Side-chain replacements in a minibinder against a SnoaL-like protein

The target was a SnoaL-like domain-containing protein from Rhodobacterales. Its site lay mainly across β-strands, where aromatic and aliphatic side chains mixed with charged ones, and extended onto neighbouring helix and loop residues.

Target sequence: MVQLIATQGVLMEGLVEIGRSFVQAMRERRGIASVDEMYAENAQSIEAVVPPVRQFRVTKGREAIKGKREDWLATHELQELDVDGPYVHPPNRFGVRFRAEVTQKATGERMTLREIAIYSVSEGKIVLEEFFMLPK

Starting binder, a helical protein of 93 residues: DEEEYYESWEEFIEYAIEEFEKFIEKLKKKAKKSGGKLSPDDIETFKHLSQLYKVFPGDDNEYSKELKKLYKELVGLVKKLDKDDEIIKEYLQ

All structures and binding outcomes here were computed predictions, and none came from an experiment. Each mutant was made from, and compared with, the best design so far, called the reference.

1. Binder Glu44, in helix 2 and without a stable target contact, was changed to Asp. According to the model, this increased binding, and the mutant became the reference. Asp44 only grazed target Val49, while binder Asp59 gained a hydrogen bond to target His89. The local contacts offered little explanation.

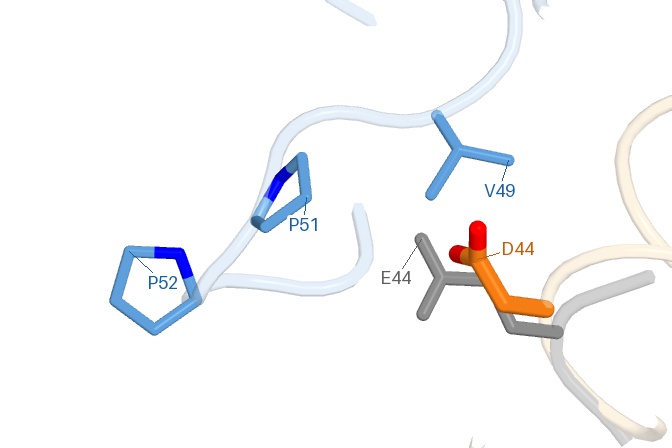
Binder Glu44 to Asp near target Val49, Pro51 and Pro52, with the old side chain gray, the new one orange and target residues blue. Dashes in these pictures mark polar contacts in a single prediction; only those that persist from model to model count as bonds in the text.

2. Binder Tyr6 to Ile replaced a ring in the N-terminal loop that lay against target Met12, Val16 and Val88. The predicted effect was neutral, and the reference stood. Ile lost Met12 but kept both valines, suggesting that a smaller hydrophobic group sufficed.

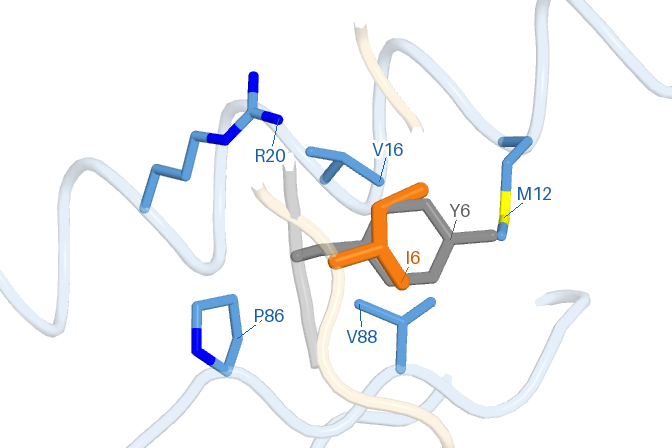
Binder Tyr6 to Ile beside target Met12, Val16 and Val88.

3. Binder Glu2 to Asp shortened a loop residue with no persistent target contact. Against the reference, it ranked about equally for predicted binding and was not kept. Asp2 found no partner either.

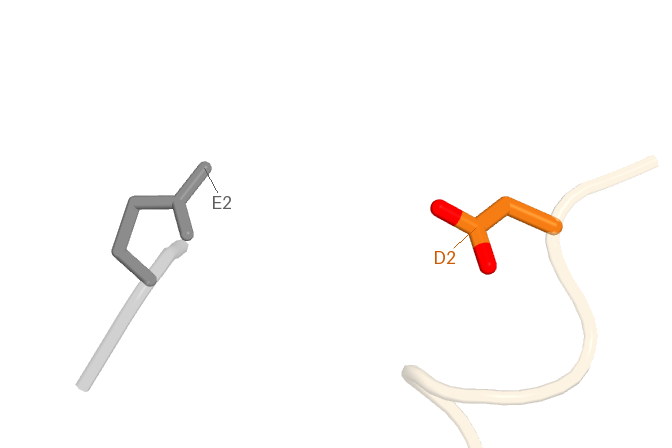
Binder Glu2 to Asp, with the old binder superposed on the new pose and no target residue close enough to draw.

4. Binder Glu19 to Lys was paired with Glu90 to Lys. Glu19, in helix 1, formed a salt bridge with target Arg114 and touched Leu134; Glu90, in helix 4, had no lasting contact. Given both, the binder was expected to bind far worse, and they were discarded. No reliable pose emerged. Placing a positive charge beside Arg114 was the likelier cause, though neither replacement was tested alone.

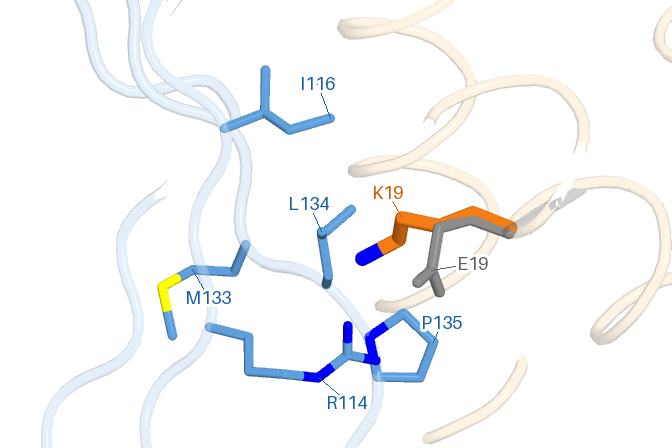
Binder Glu19 to Lys, superposed on the earlier pose, near target Arg114 and Leu134.

5. Binder Tyr15 to Phe removed the hydroxyl from a helix 1 residue that hydrogen-bonded to target Arg114 and rested on Arg97, Ile116 and Leu134. Modelled binding was essentially unaffected, so Tyr stayed. Phe preserved the packing without the hydrogen bond, which therefore seemed dispensable.

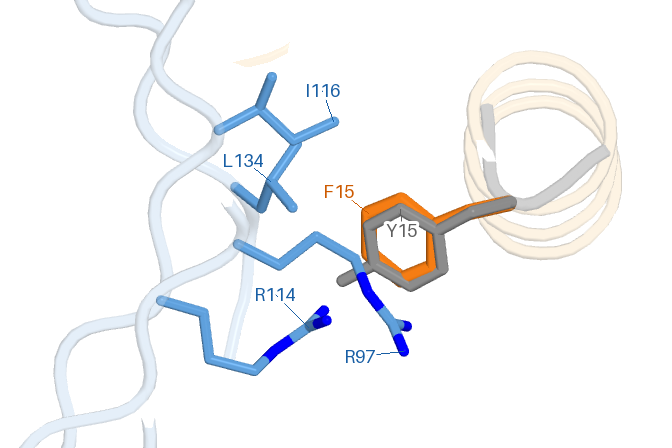
Binder Tyr15 to Phe among target Arg97, Arg114, Ile116 and Leu134.

6. Binder Trp9 to Met replaced the helix 1 indole that covered target Tyr87, Val88, His89, Phe94 and Ile118. The computed effect was strongly unfavorable, and Trp was retained. Met9 made a backbone hydrogen bond with Val88 but packed only against His89 and Phe94. Other contacts shifted, and binder Asp59 lost its bond to His89. A slender, flexible chain probably could not fill the space of the broad ring.

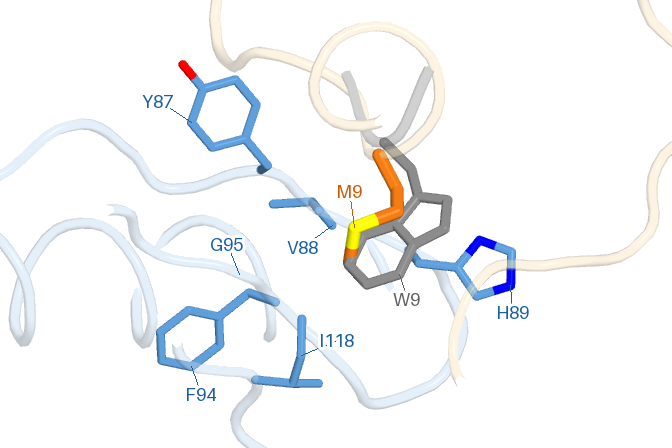
Binder Trp9 to Met against target Tyr87, Val88, His89, Phe94 and Ile118.

7. Binder Phe12 to Arg altered a helix 1 residue seated on target Tyr87, Gly95, Arg97, Ile116 and Ile118. It ranked far below the reference for predicted binding and was dropped. With no trustworthy pose, the reason remained an inference: a largely nonpolar patch bordered by Arg97 should accommodate a positive charge poorly.

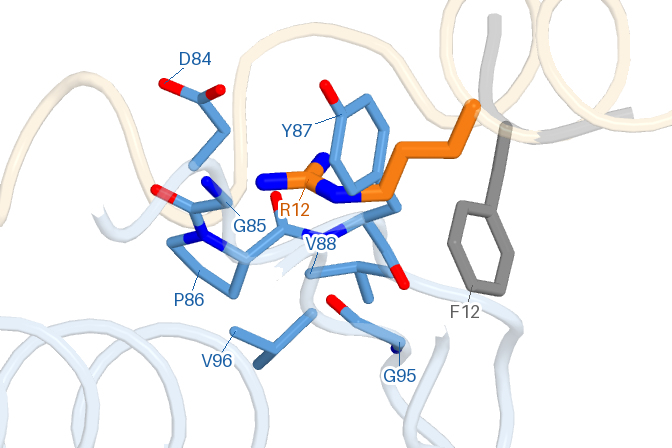
Binder Phe12 to Arg, superposed on the earlier pose, near target Tyr87, Gly95 and Val96.

8. Binder Tyr15 to Glu came with His48 to Phe. Tyr15 contacted target Arg97, Arg114, Ile116 and Leu134; His48, in helix 2, touched target Ala48, Val49 and Met133 and hydrogen-bonded to the Met133 backbone. With this pair, binding was expected to be much weaker, and the reference stood. Glu15 formed salt bridges with both arginines but lost Ile116. Phe48 lay against target Phe132, Met133 and Leu134 without the hydrogen bond, and binder Thr45 and Lys47 lost their contacts. Losing either the ring at 15 or the polar group at 48 could have been responsible.

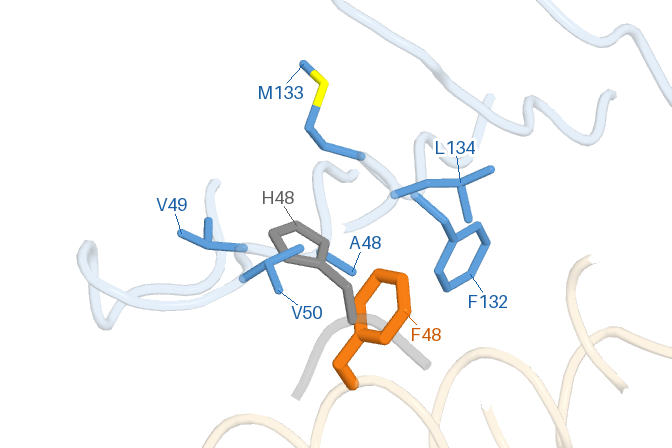
Binder His48 to Phe near target Phe132, Met133 and Leu134.

9. Binder Lys47, in helix 2 against target Val49, was changed to Tyr. In the model, binding stayed about the same, and Lys was kept. Tyr47 met target Arg54 instead, as did binder Ile43 and, through a salt bridge, Asp44. This looked like an even exchange of contacts.

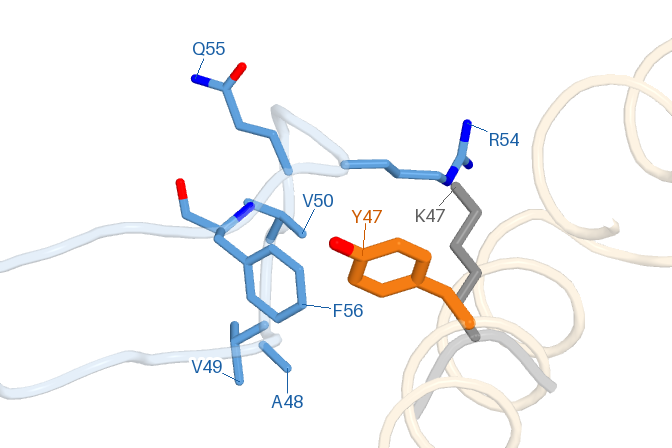
Binder Lys47 to Tyr near target Val49 and Arg54.

10. Binder Lys47 to Tyr, again removing the lysine beside target Val49, was combined with Glu3 to Asp at an unengaged loop position. The predicted effect was neutral, and neither was adopted. Asp3 stayed free, while Tyr47 now leaned on target Pro51, suggesting that the ring had no single preferred seat.

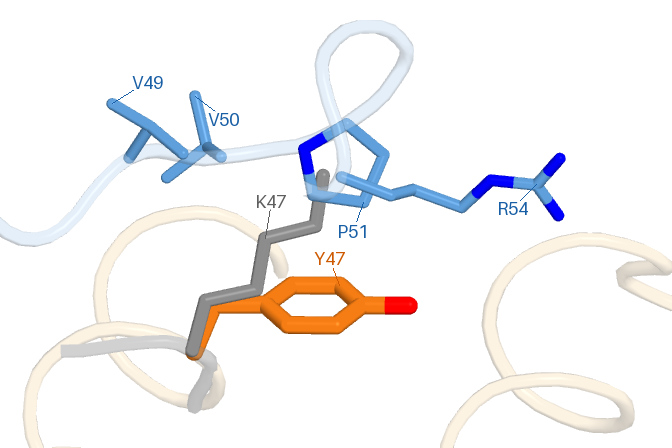
Binder Lys47 to Tyr near target Val49, Pro51 and Arg54.

11. Binder His48 to Ser and Val55 to Lys both fell in helix 2. His48 touched target Ala48 and Val49 and bonded to Met133; Val55 touched target Phe132 and bonded through its backbone to Arg93. The mutant outranked the reference for predicted binding and replaced it. The small Ser48 preserved the bond to the Met133 backbone. Lys55 lay along target Ile118 and Phe132 and formed a salt bridge with Glu130, despite the nearby positive Arg93. Binder Phe23 and Leu49 gained contact with target Pro135, binder Trp9 replaced Asp59 in bonding to target His89, and binder Phe12 left target Arg97. Lysine's nonpolar stem and charged tip plausibly suited this spot, but neither replacement could be credited alone.

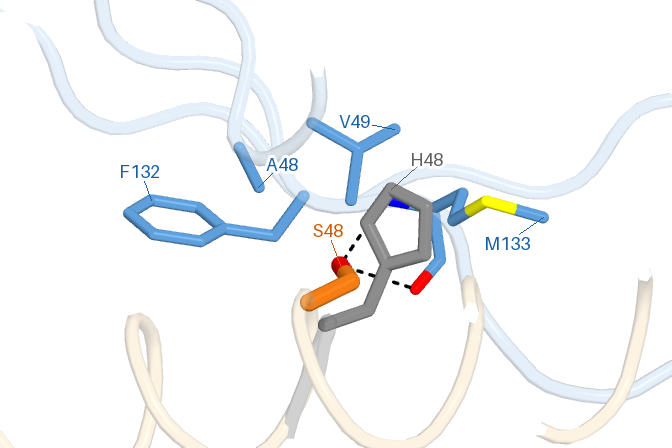
Binder His48 to Ser near target Ala48, Val49, Phe132 and Met133.

12. Binder Asp44 to Tyr accompanied Leu49 to Ile in helix 2. Asp44 now rested on target Val49 and Met133, and Leu49 on target Pro135. According to the model, the pair decreased binding, so it was rejected. Those contacts survived, and Tyr44 added target Pro51 and a hydrogen bond to the Val49 backbone. The contacts did not explain the decline.

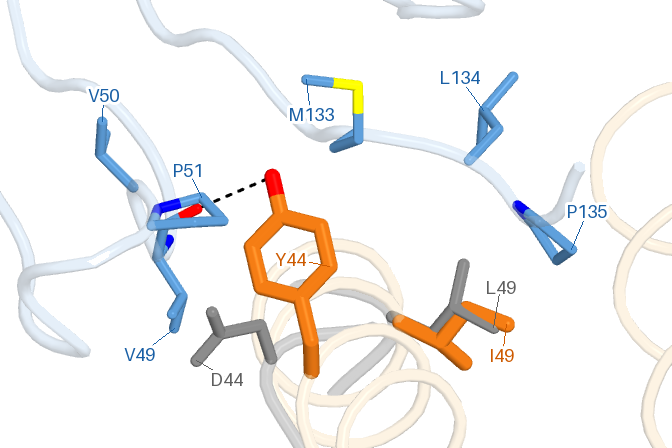
Binder Asp44 to Tyr and Leu49 to Ile near target Val49, Pro51, Met133 and Pro135.

13. Binder Lys26, in helix 1 without a regular target partner, was changed to Gln. The computed effect was neutral, and Lys stayed. Binder Gln26 and Lys22 both gained hydrogen bonds to the backbone of target Lys136, perhaps worth little at a mobile chain end.

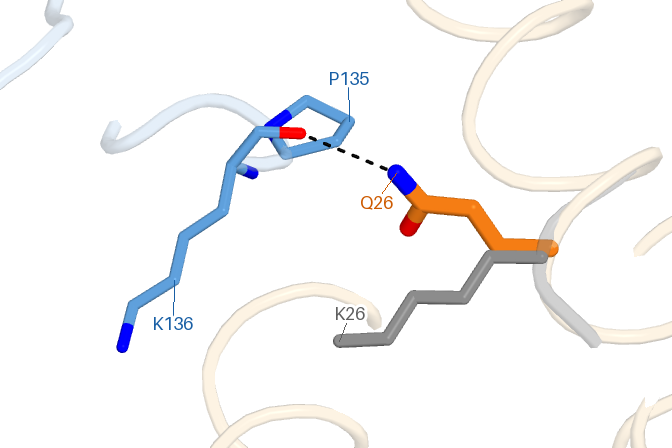
Binder Lys26 to Gln near target Pro135 and Lys136.

14. Binder Glu3 to Lys and Gln93 to Asn altered loop residues at opposite ends of the chain, neither engaging the target. The mutant ranked about level with the reference for predicted binding and was set aside. Both new side chains likewise lacked stable contacts.

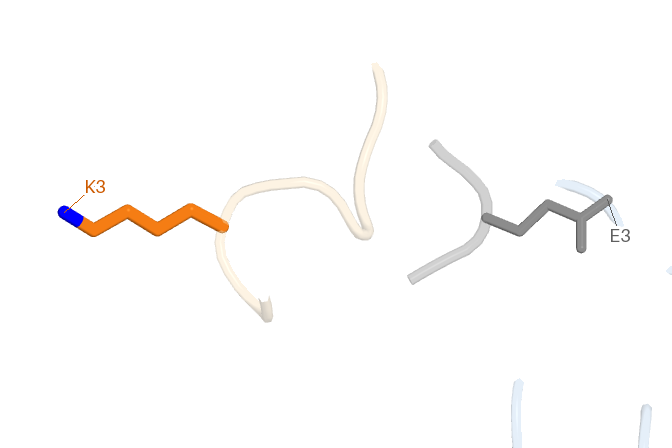
Binder Glu3 to Lys, with the old binder superposed on the new pose and no target residue within drawing range.

15. Binder Lys47 to Ser was paired with Leu49 to Gln. Lys47 by now only brushed target Val49, whereas Leu49 sat on target Pro135. Given both, the binder was predicted to bind far worse, and neither was kept. Ser47 still brushed Val49, but Gln49 merely skimmed target Met133, Leu134 and Pro135. Among other shifts, binder Trp9 lost its bond to target His89, and binder Phe12 traded target Ile118 for Arg97. Since position 47 had tolerated Tyr, polarity at 49 was the likelier cause, though it was not isolated.

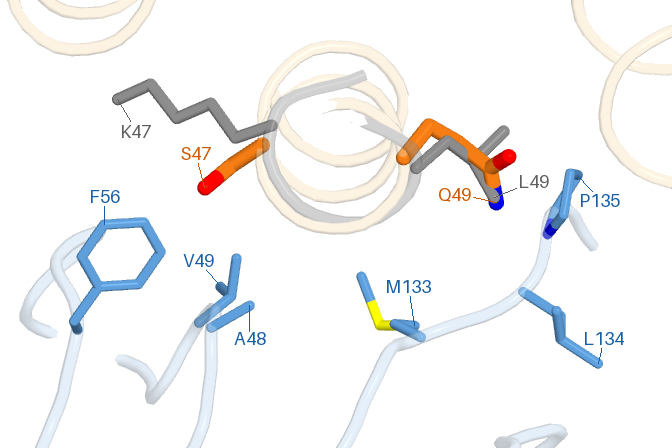
Binder Leu49 to Gln and Lys47 to Ser near target Val49, Met133, Leu134 and Pro135.

16. Binder Glu3 to Met came with Tyr5 to His in the N-terminal loop, where Glu3 was free and Tyr5 grazed target Arg20. Modelled binding was about unchanged, and the reference stood. Met3 found no partner, and His5 bonded to Arg20 through its backbone, which probably required no particular side chain.

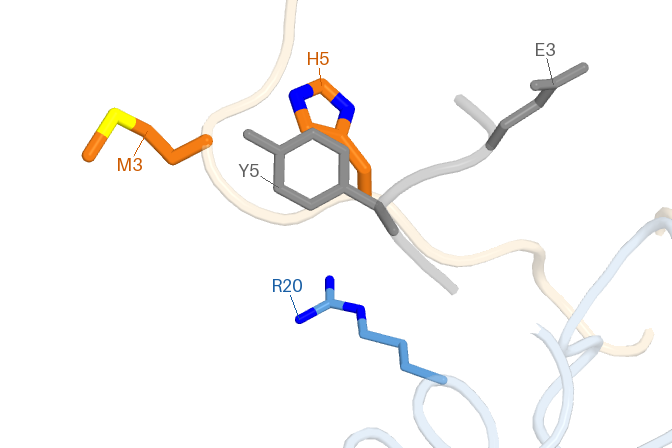
Binder Glu3 to Met and Tyr5 to His, with target Arg20 drawn and the old binder superposed on the new pose.

The best design was mutant 11, carrying Glu44 to Asp, His48 to Ser and Val55 to Lys. It ranked far above the start for predicted binding, with a confidently modelled interface.

Final sequence: DEEEYYESWEEFIEYAIEEFEKFIEKLKKKAKKSGGKLSPDDIDTFKSLSQLYKKFPGDDNEYSKELKKLYKELVGLVKKLDKDDEIIKEYLQ

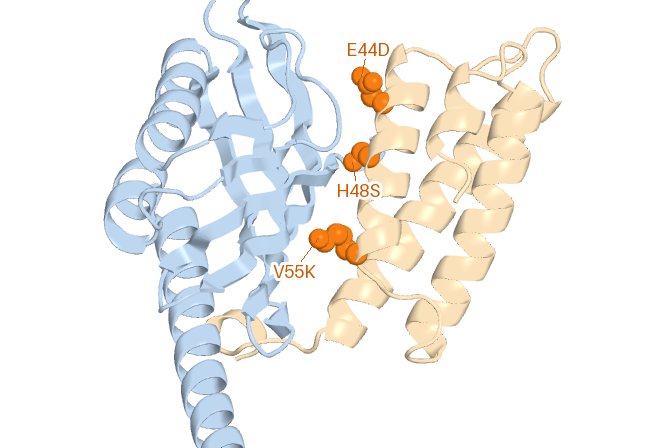
The final complex, with the target pale blue, the binder pale orange and the replaced side chains, Asp44, Ser48 and Lys55, as orange spheres.

The predictions favored large aromatic side chains at binder positions 9 and 12, over target Tyr87 and Ile118. Tyr or Phe served at binder position 15, and Tyr or Ile at 6, while Asp was preferred to Glu at 44. Paired replacements suggested, less firmly, an acid at 19 facing target Arg114, a small hydrogen-bonding residue at 48 for the target Met133 backbone, Leu at 49 on target Pro135, and Lys at 55 reaching across target Phe132 to Glu130. The models argued against giving up the rings at 9 and 12, and probably against a positive charge at 19 or a polar residue at 49. Changes near the binder's termini and extra contacts at the rim brought no predicted gain.